Student: The target is a DUF4402 domain-containing protein from Erythrobacter, possibly one domain of it: MLAPPALARDGTSASATGSASAAIVQPITVRALEDLLFGTLAIGTDASGSITVDPASGSVAFLGALRSVCGAGGCLAHPAVFGVTGEAGRRYRIDAPASAIANPVEGAGPALSVVDIQISVSSLPGNATIGLLDSNGEDRFRLGGTLQVPAGSPAGFYRADVEVVVTYD

The starting binder is this nanobody: EVQLVESGGGLVQPGGSLRLSCAASGYTVSTSGSGWYRQAPGKGREFVAAILTNGSTDYADSVKGRFTISRDNSKNTVYLQMNSLRAEDTAVYYCAAVVRLSGVRLYWGQGTQVTVSS

Computed backbone of the complex, before any changes:
Amino acid sequence: MLAPPALARDGTSASATGSASAAIVQPITVRALEDLLFGTLAIGTDASGSITVDPASGSVAFLGALRSVCGAGGCLAHPAVFGVTGEAGRRYRIDAPASAIANPVEGAGPALSVVDIQISVSSLPGNATIGLLDSNGEDRFRLGGTLQVPAGSPAGFYRADVEVVVTYD
Amino acid sequence: EVQLVESGGGLVQPGGSLRLSCAASGYTVSTSGSGWYRQAPGKGREFVAAILTNGSTDYADSVKGRFTISRDNSKNTVYLQMNSLRAEDTAVYYCAAVVRLSGVRLYWGQGTQVTVSS
């Protein structure tokens, strides 16, 4: 029983016996457009707390003794934003770590933990792991999480670097 | 329809113990940070203890070594074990949770009274 002729795949034209074919696809890339920021925070020397930044809405909630300090200076927390570029109409998967390190932007204080990292994908609202590239081969996703602030943490501005990986699905 | 319902409060002598429970509905405790706060008459609400999604815990200095926060994910419930109780622990105790629905918010229970007196 002979195998049927080669089947066409993903927009390539494959033909009968003796043909060679290749498909060249646009590689998928991801770049950070905005950092995950937890803003300017205040905490008493004997108290601890956490701040959660929601990836979808950008809303913020606090647990413990931690408070946002909003005054003449900026105090805005916001999710990270990543841009994805690749082959139009393709789906892709997002792999992100569950936790990360938030380093002080200035000074030499200890790093803080970011936990419960979560994703919101612009192309497929409500999905945390799958995106869909549009007709221009583009999509975005946002990343949020929870910063843990132990008692006695130095005042300052902290920023988390989060390494994410995208792959065609 | 997030609900947090505290129970287990009551009258107890100094040095005694109580265990508070916070039964949660409308969300899953394992995916949310939870905490206990308390408010004595005429005072502001004060942080007592927290447990984060990864299981790490934190406590106000005034209760460290005496109080323990825990959770039972199968029962969707958060606990506060209070030992070596003192008169200054007298307060209404509130369960709180950071819950993500259409955004992230801090939700509160209605509170349970704990009274420590002879």

Where do they meet?

Tutor: On target strands that include T52, A61 and L63, and on nearby loops. The binder's CDR2 lies by target S48, L63 and Q148, its CDR3 reaches D54 and S59 to A61, and its framework meets D46 and G64. Numbering is sequential along each chain, with no antibody scheme. All structures and binding changes here are computed predictions, not laboratory measurements.

Student: What does G to Y at position 33 of the binder do?

Tutor: Predicted binding is greatly reduced. This CDR1 glycine only grazes target L63, and the mutant cannot be placed reliably on the target. There may be no room for an aromatic ring.

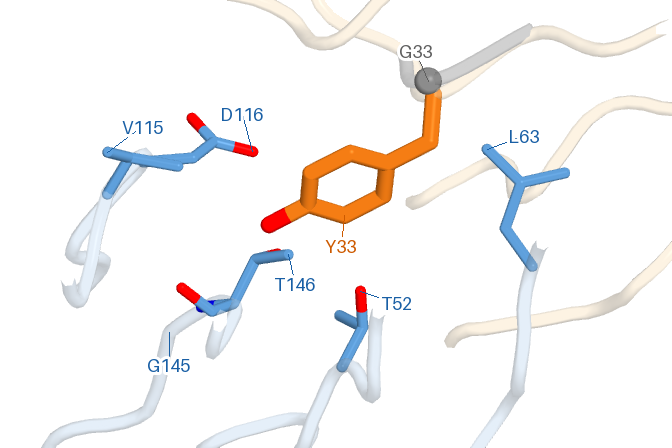
G to Y at position 33, overlaid on the earlier pose, with the old residue gray, the new one orange, and target residues including L63 and D116 blue. Here and below, any dashes link polar atoms that lie close in one sampled model; some don't hold up in repeat predictions, and the text doesn't count them.

Student: And R to G at position 100?

Tutor: The predicted effect is strongly negative. Binder R100, in CDR3, forms a salt bridge with target D54 and rests against Q118. Glycine offers neither charge nor reach, which probably explains why no dependable pose emerges.

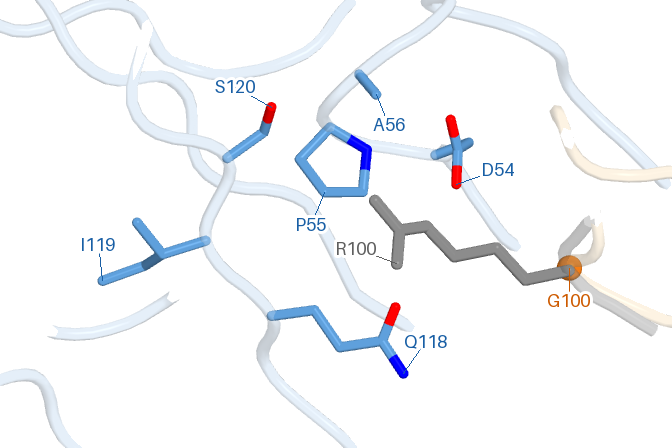
R to G at position 100, with target D54 and Q118.

Student: What about combining L to Y at position 52, S to Y at 56, D to G at 58 and R to Q at 105?

Tutor: Predicted binding is improved, and this becomes the working design, the base for further mutations. In CDR2, L52 packs against target Q148, whereas Y52 also covers G49, S50 and L63. Binder Y56 gains a faint contact with Q148, G58 gives up a hydrogen bond to target S48, and position 105 skims target A61 as before. Binder D61 adds a backbone hydrogen bond with target D46. The broader ring at 52 is a plausible contributor, but no mutation is isolated.

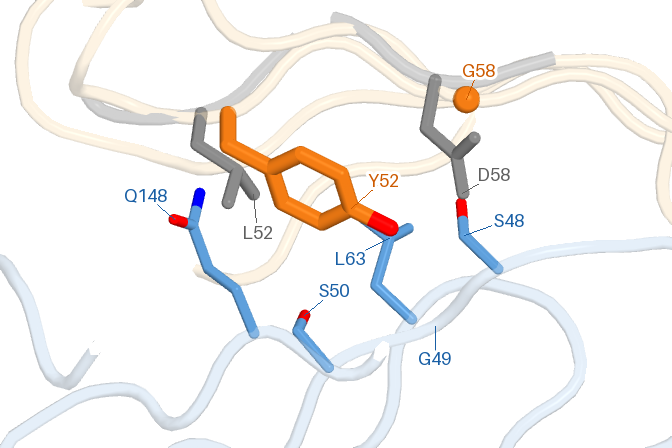
L to Y at position 52 and D to G at 58, with target S48, G49, S50, L63 and Q148.

Student: How about T to R at position 53, Y to A at 59, R to N at 100 and V to Q at 104?

Tutor: Predicted binding is sharply reduced, with no trustworthy pose. In the working design, T53 leans on target D116, Y59 brushes the target's D46 loop, R100 makes its salt bridge, and V104 nestles among target T52, D54, S59, V60 and A61. Losing the charge pair and making a packed side chain polar could both hurt.

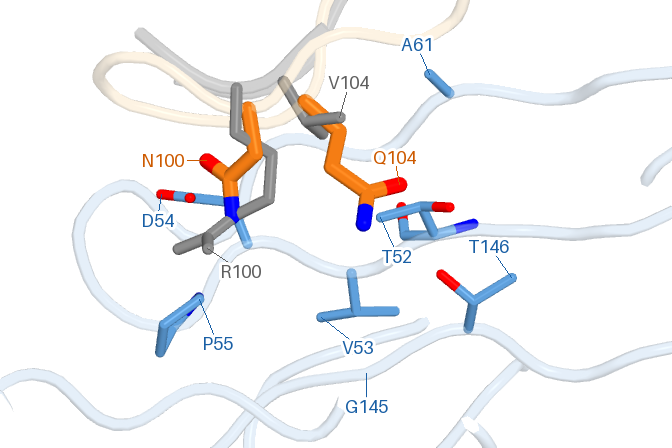
V to Q at position 104 and R to N at 100, overlaid on the earlier pose, with target T52, D54 and A61.

Student: What if the only mutation is V to M at position 104?

Tutor: The predicted effect is strongly negative. Besides its packing, this CDR3 valine makes a backbone hydrogen bond to target S59. Methionine is also hydrophobic, yet the mutant has no reliable placement, so its length may be the problem.

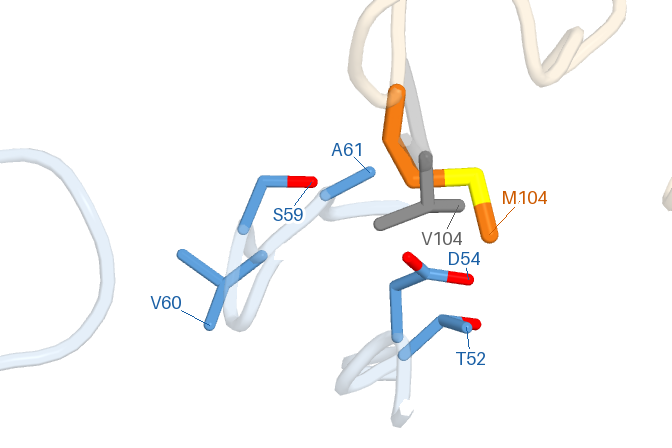
V to M at position 104, with target T52, D54 and S59 to A61.

Student: And V to L at position 104?

Tutor: Again predicted binding is greatly reduced, and the pose is uncertain. Leucine adds just one carbon and branches farther from the backbone. The spot seems to need valine's compact shape, perhaps to keep the backbone close to target S59.

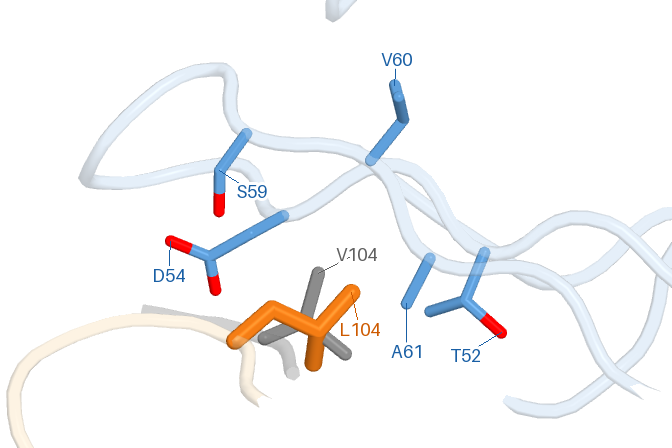
V to L at position 104, with target T52, D54 and S59 to A61.

Student: What happens with T to N at position 31, G to S at 35, Y to K at 52 and L to D at 106?

Tutor: Predicted binding is heavily reduced. The mutant loses the Y52 ring and finds no convincing pose. The other original residues make only light contacts: binder T31 with target D116, G35 with L63, and L106 with A61 to L63. New charges near hydrophobic L63 may be costly, though the causes cannot be separated.

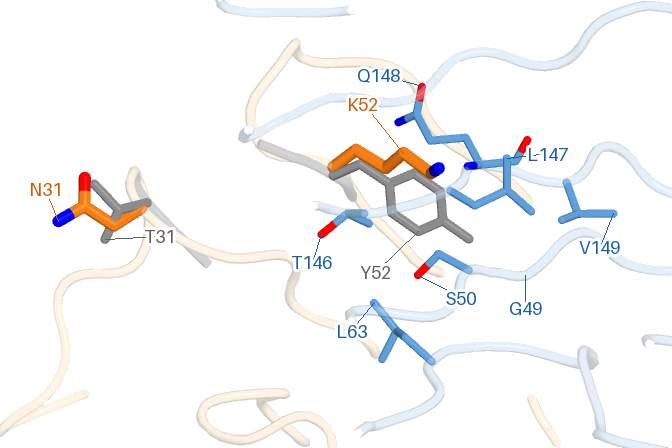
Y to K at position 52 and T to N at 31, overlaid on the earlier pose, with target G49, S50, L63 and Q148.

Student: And T to V at position 53?

Tutor: The predicted effect is positive, and the working design takes it up. Threonine packs against target D116, while the similarly shaped but nonpolar valine lightly touches V115, D116 and Q148. Binder Y52 now lies against target S48 and hydrogen bonds to its side chain and backbone, although binder V98 loses its packing with L63. The benefit may come indirectly, through a better seated Y52.

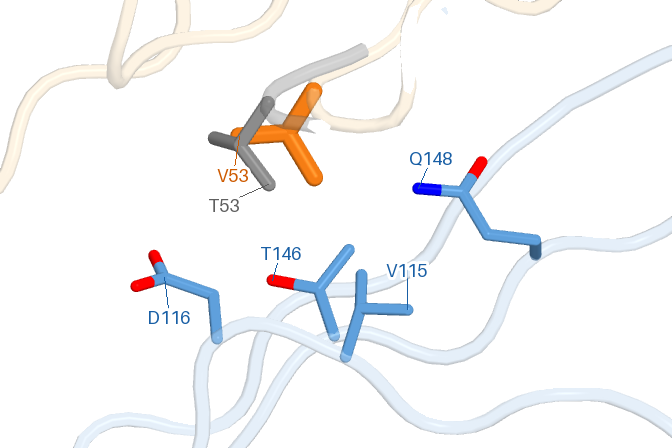
T to V at position 53, with target V115, D116, T146 and Q148.

Student: What does V to G at position 98 do?

Tutor: Predicted binding is greatly reduced. Binder V98 sits against target A61, and without it the complex is not modelled reliably. Glycine may leave a gap and loosen CDR3.

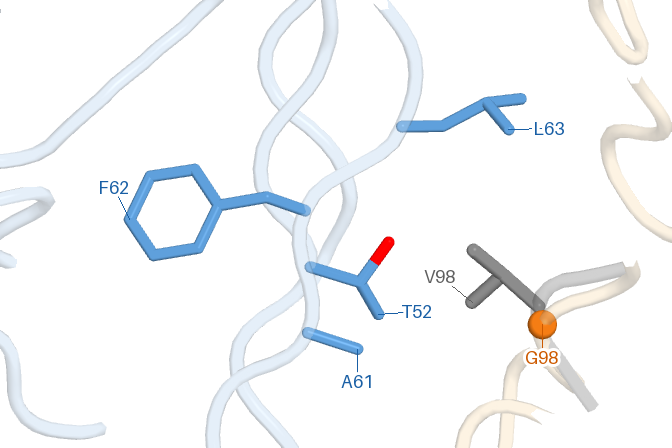
V to G at position 98, overlaid on the earlier pose, with target T52 and A61 to L63.

Student: How about G to Y at position 33, G to S at 58, S to P at 102 and L to S at 106?

Tutor: The predicted effect is strongly negative, leaving no clear pose. All the original residues touch the target only lightly. Tyrosine at 33 is damaging alone in the starting design and may suffice here, so this says little about the others.

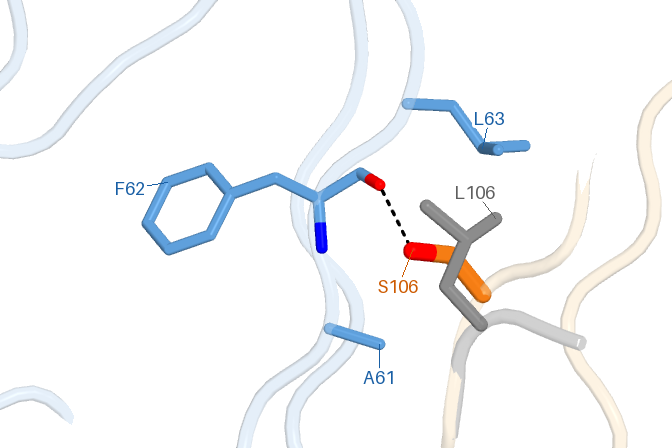
L to S at position 106, with target A61, F62 and L63.

Student: And I to F at position 51?

Tutor: Predicted binding is improved, so F51 joins the working design. Either residue merely grazes target L63, so direct contacts don't explain the gain. Binder V53 now packs against target T146, which might reflect a small shift in CDR2.

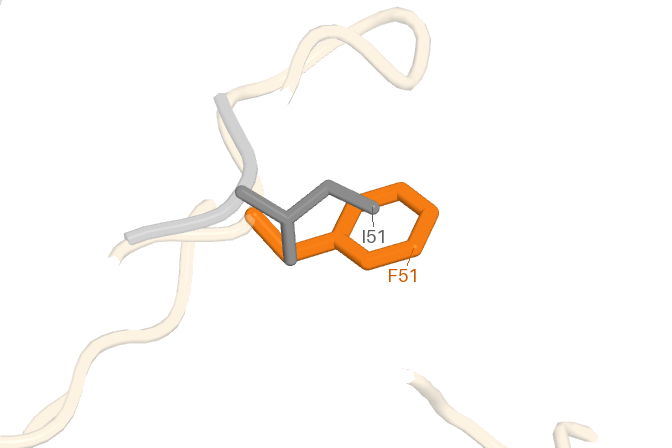
I to F at position 51, with no target residue near enough to draw.

Student: What about Y to I at position 52?

Tutor: Predicted binding is sharply reduced. Isoleucine still contacts target G49, S50 and L63, but loses tyrosine's packing with S48 and its hydrogen bonds to S48 and the G49 backbone. Binder V53 gains packing with target V115, yet hydrophobic contact apparently cannot replace those bonds.

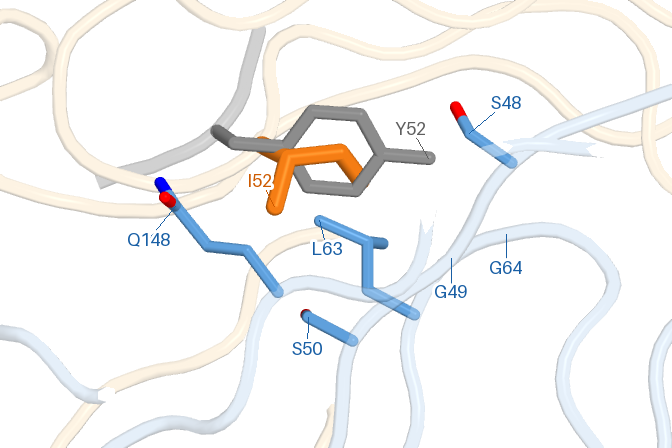
Y to I at position 52, with target S48, G49, S50 and L63.

Student: And S to K at position 102?

Tutor: Predicted binding is essentially unchanged, and serine stays. Both residues only skim target D54 and S57, and lysine forms no salt bridge with that aspartate.

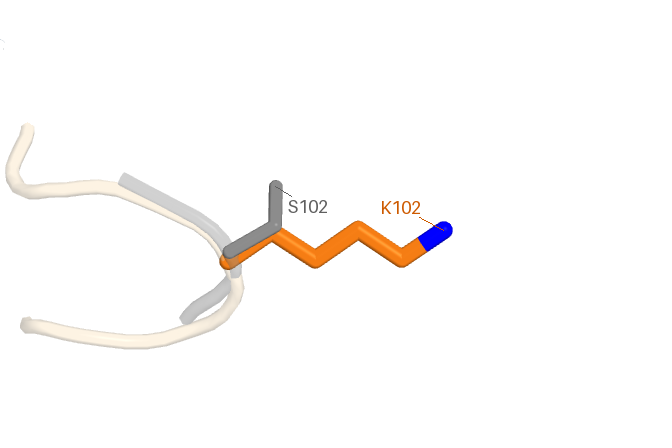
S to K at position 102, with no target residue near enough to draw.

Student: What about S to N at position 102?

Tutor: The predicted effect is about neutral, so the working design stands. Asparagine has no lasting target contact, suggesting that serine's faint ones contribute little.

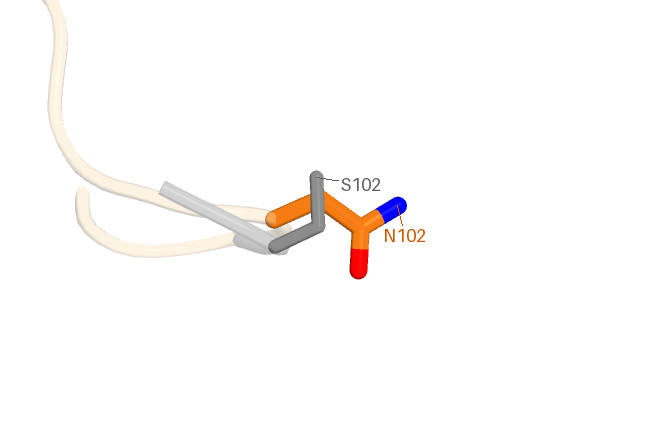
S to N at position 102, with no target residue near enough to draw.

Student: What happens with V to W at position 53, G to H at 58, Y to H at 59 and R to W at 100?

Tutor: Predicted binding is greatly reduced, and the mutant cannot be positioned with confidence. Binder V53 fits against target D116 and T146, where tryptophan may be too bulky, while positions 58 and 59 only brush the target's S48 loop. The salt bridge to target D54 also goes, a likely cost given the glycine mutant at 100.

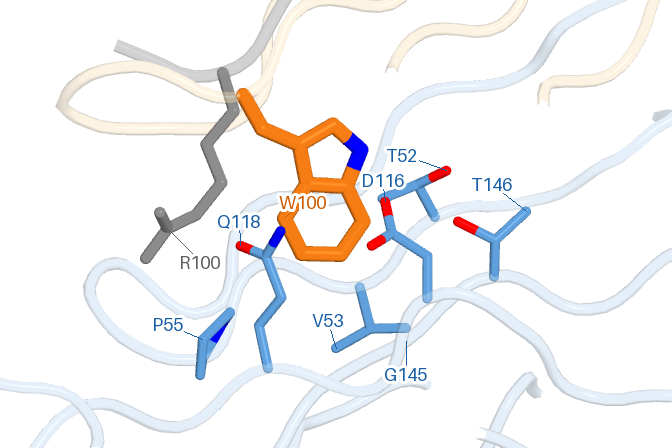
R to W at position 100, with target residues including T52, P55 and Q118.

Student: And V to R at position 53 alone?

Tutor: The predicted effect is strongly negative, with no credible pose. Arginine could in principle pair with target D116, but the space that valine occupies beside D116 and T146 probably suits only a short side chain.

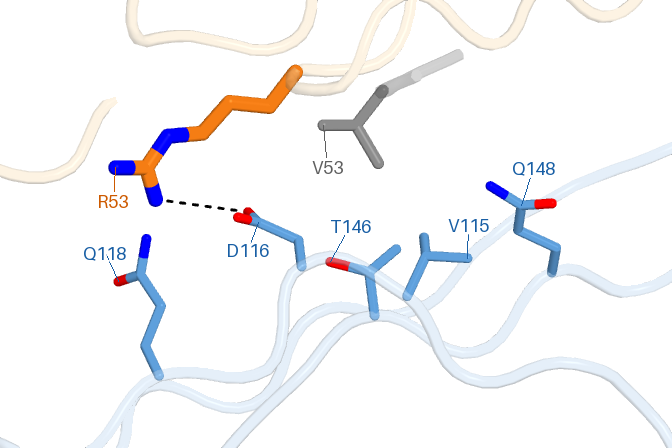
V to R at position 53, with target V115, D116 and T146.

Student: What does Y to W at position 52 do?

Tutor: Predicted binding is reduced, though less than with isoleucine. Tryptophan keeps the packing against target S48, G49, S50 and L63, but trades the hydrogen bonds with S48 and G49 for bonding to S50. Binder V53 also loses its packing with target T146. A ring seems to do part of the job, with tyrosine's shape and hydroxyl fitting better.

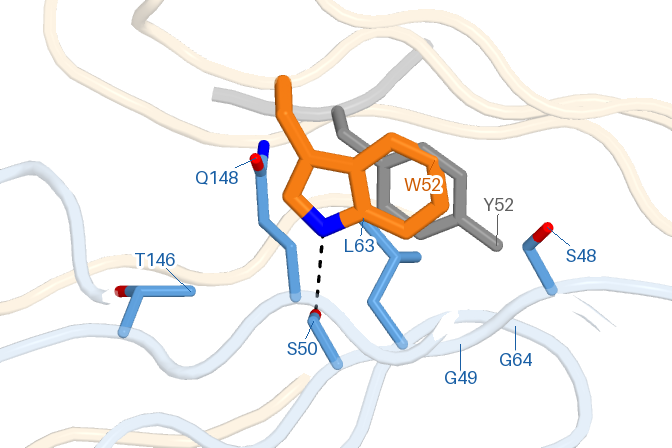
Y to W at position 52, with target S48, G49, S50, L63 and T146.

Student: Which design comes out best overall?

Tutor: The working design with F51, Y52, V53, Y56, G58 and Q105. Its predicted binding is greatly improved over the start, and its interface is modelled with confidence: EVQLVESGGGLVQPGGSLRLSCAASGYTVSTSGSGWYRQAPGKGREFVAAFYVNGYTGYADSVKGRFTISRDNSKNTVYLQMNSLRAEDTAVYYCAAVVRLSGVQLYWGQGTQVTVSS

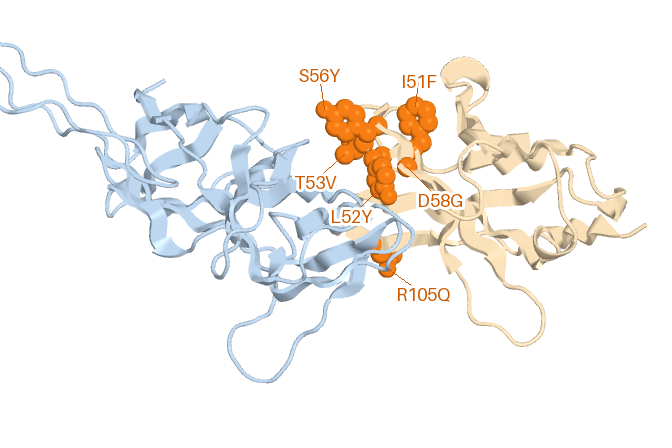
The final complex, with the target pale blue, the binder pale orange, and side chains that differ from the start as orange spheres.

Student: So what does this target want from a binder?

Tutor: In CDR2, the predictions favor tyrosine at 52, packing against target L63 and hydrogen bonding to S48 and G49. They also favor a compact valine at 53 beside target D116 and T146, and phenylalanine at 51, perhaps as indirect support. In CDR3, they favor valine at 98 against target A61 and L63, arginine at 100 for target D54, and valine at 104 beside target S59 to A61. Binder Y37, F47 and A50 add contacts around target L63 to A65, though no mutant tests them.

Position 102 tolerates lysine or asparagine without predicted gain. The predictions argue against longer side chains at 104, tyrosine at 33, arginine at 53, glycine at 98 or 100, and giving up the tyrosine at 52.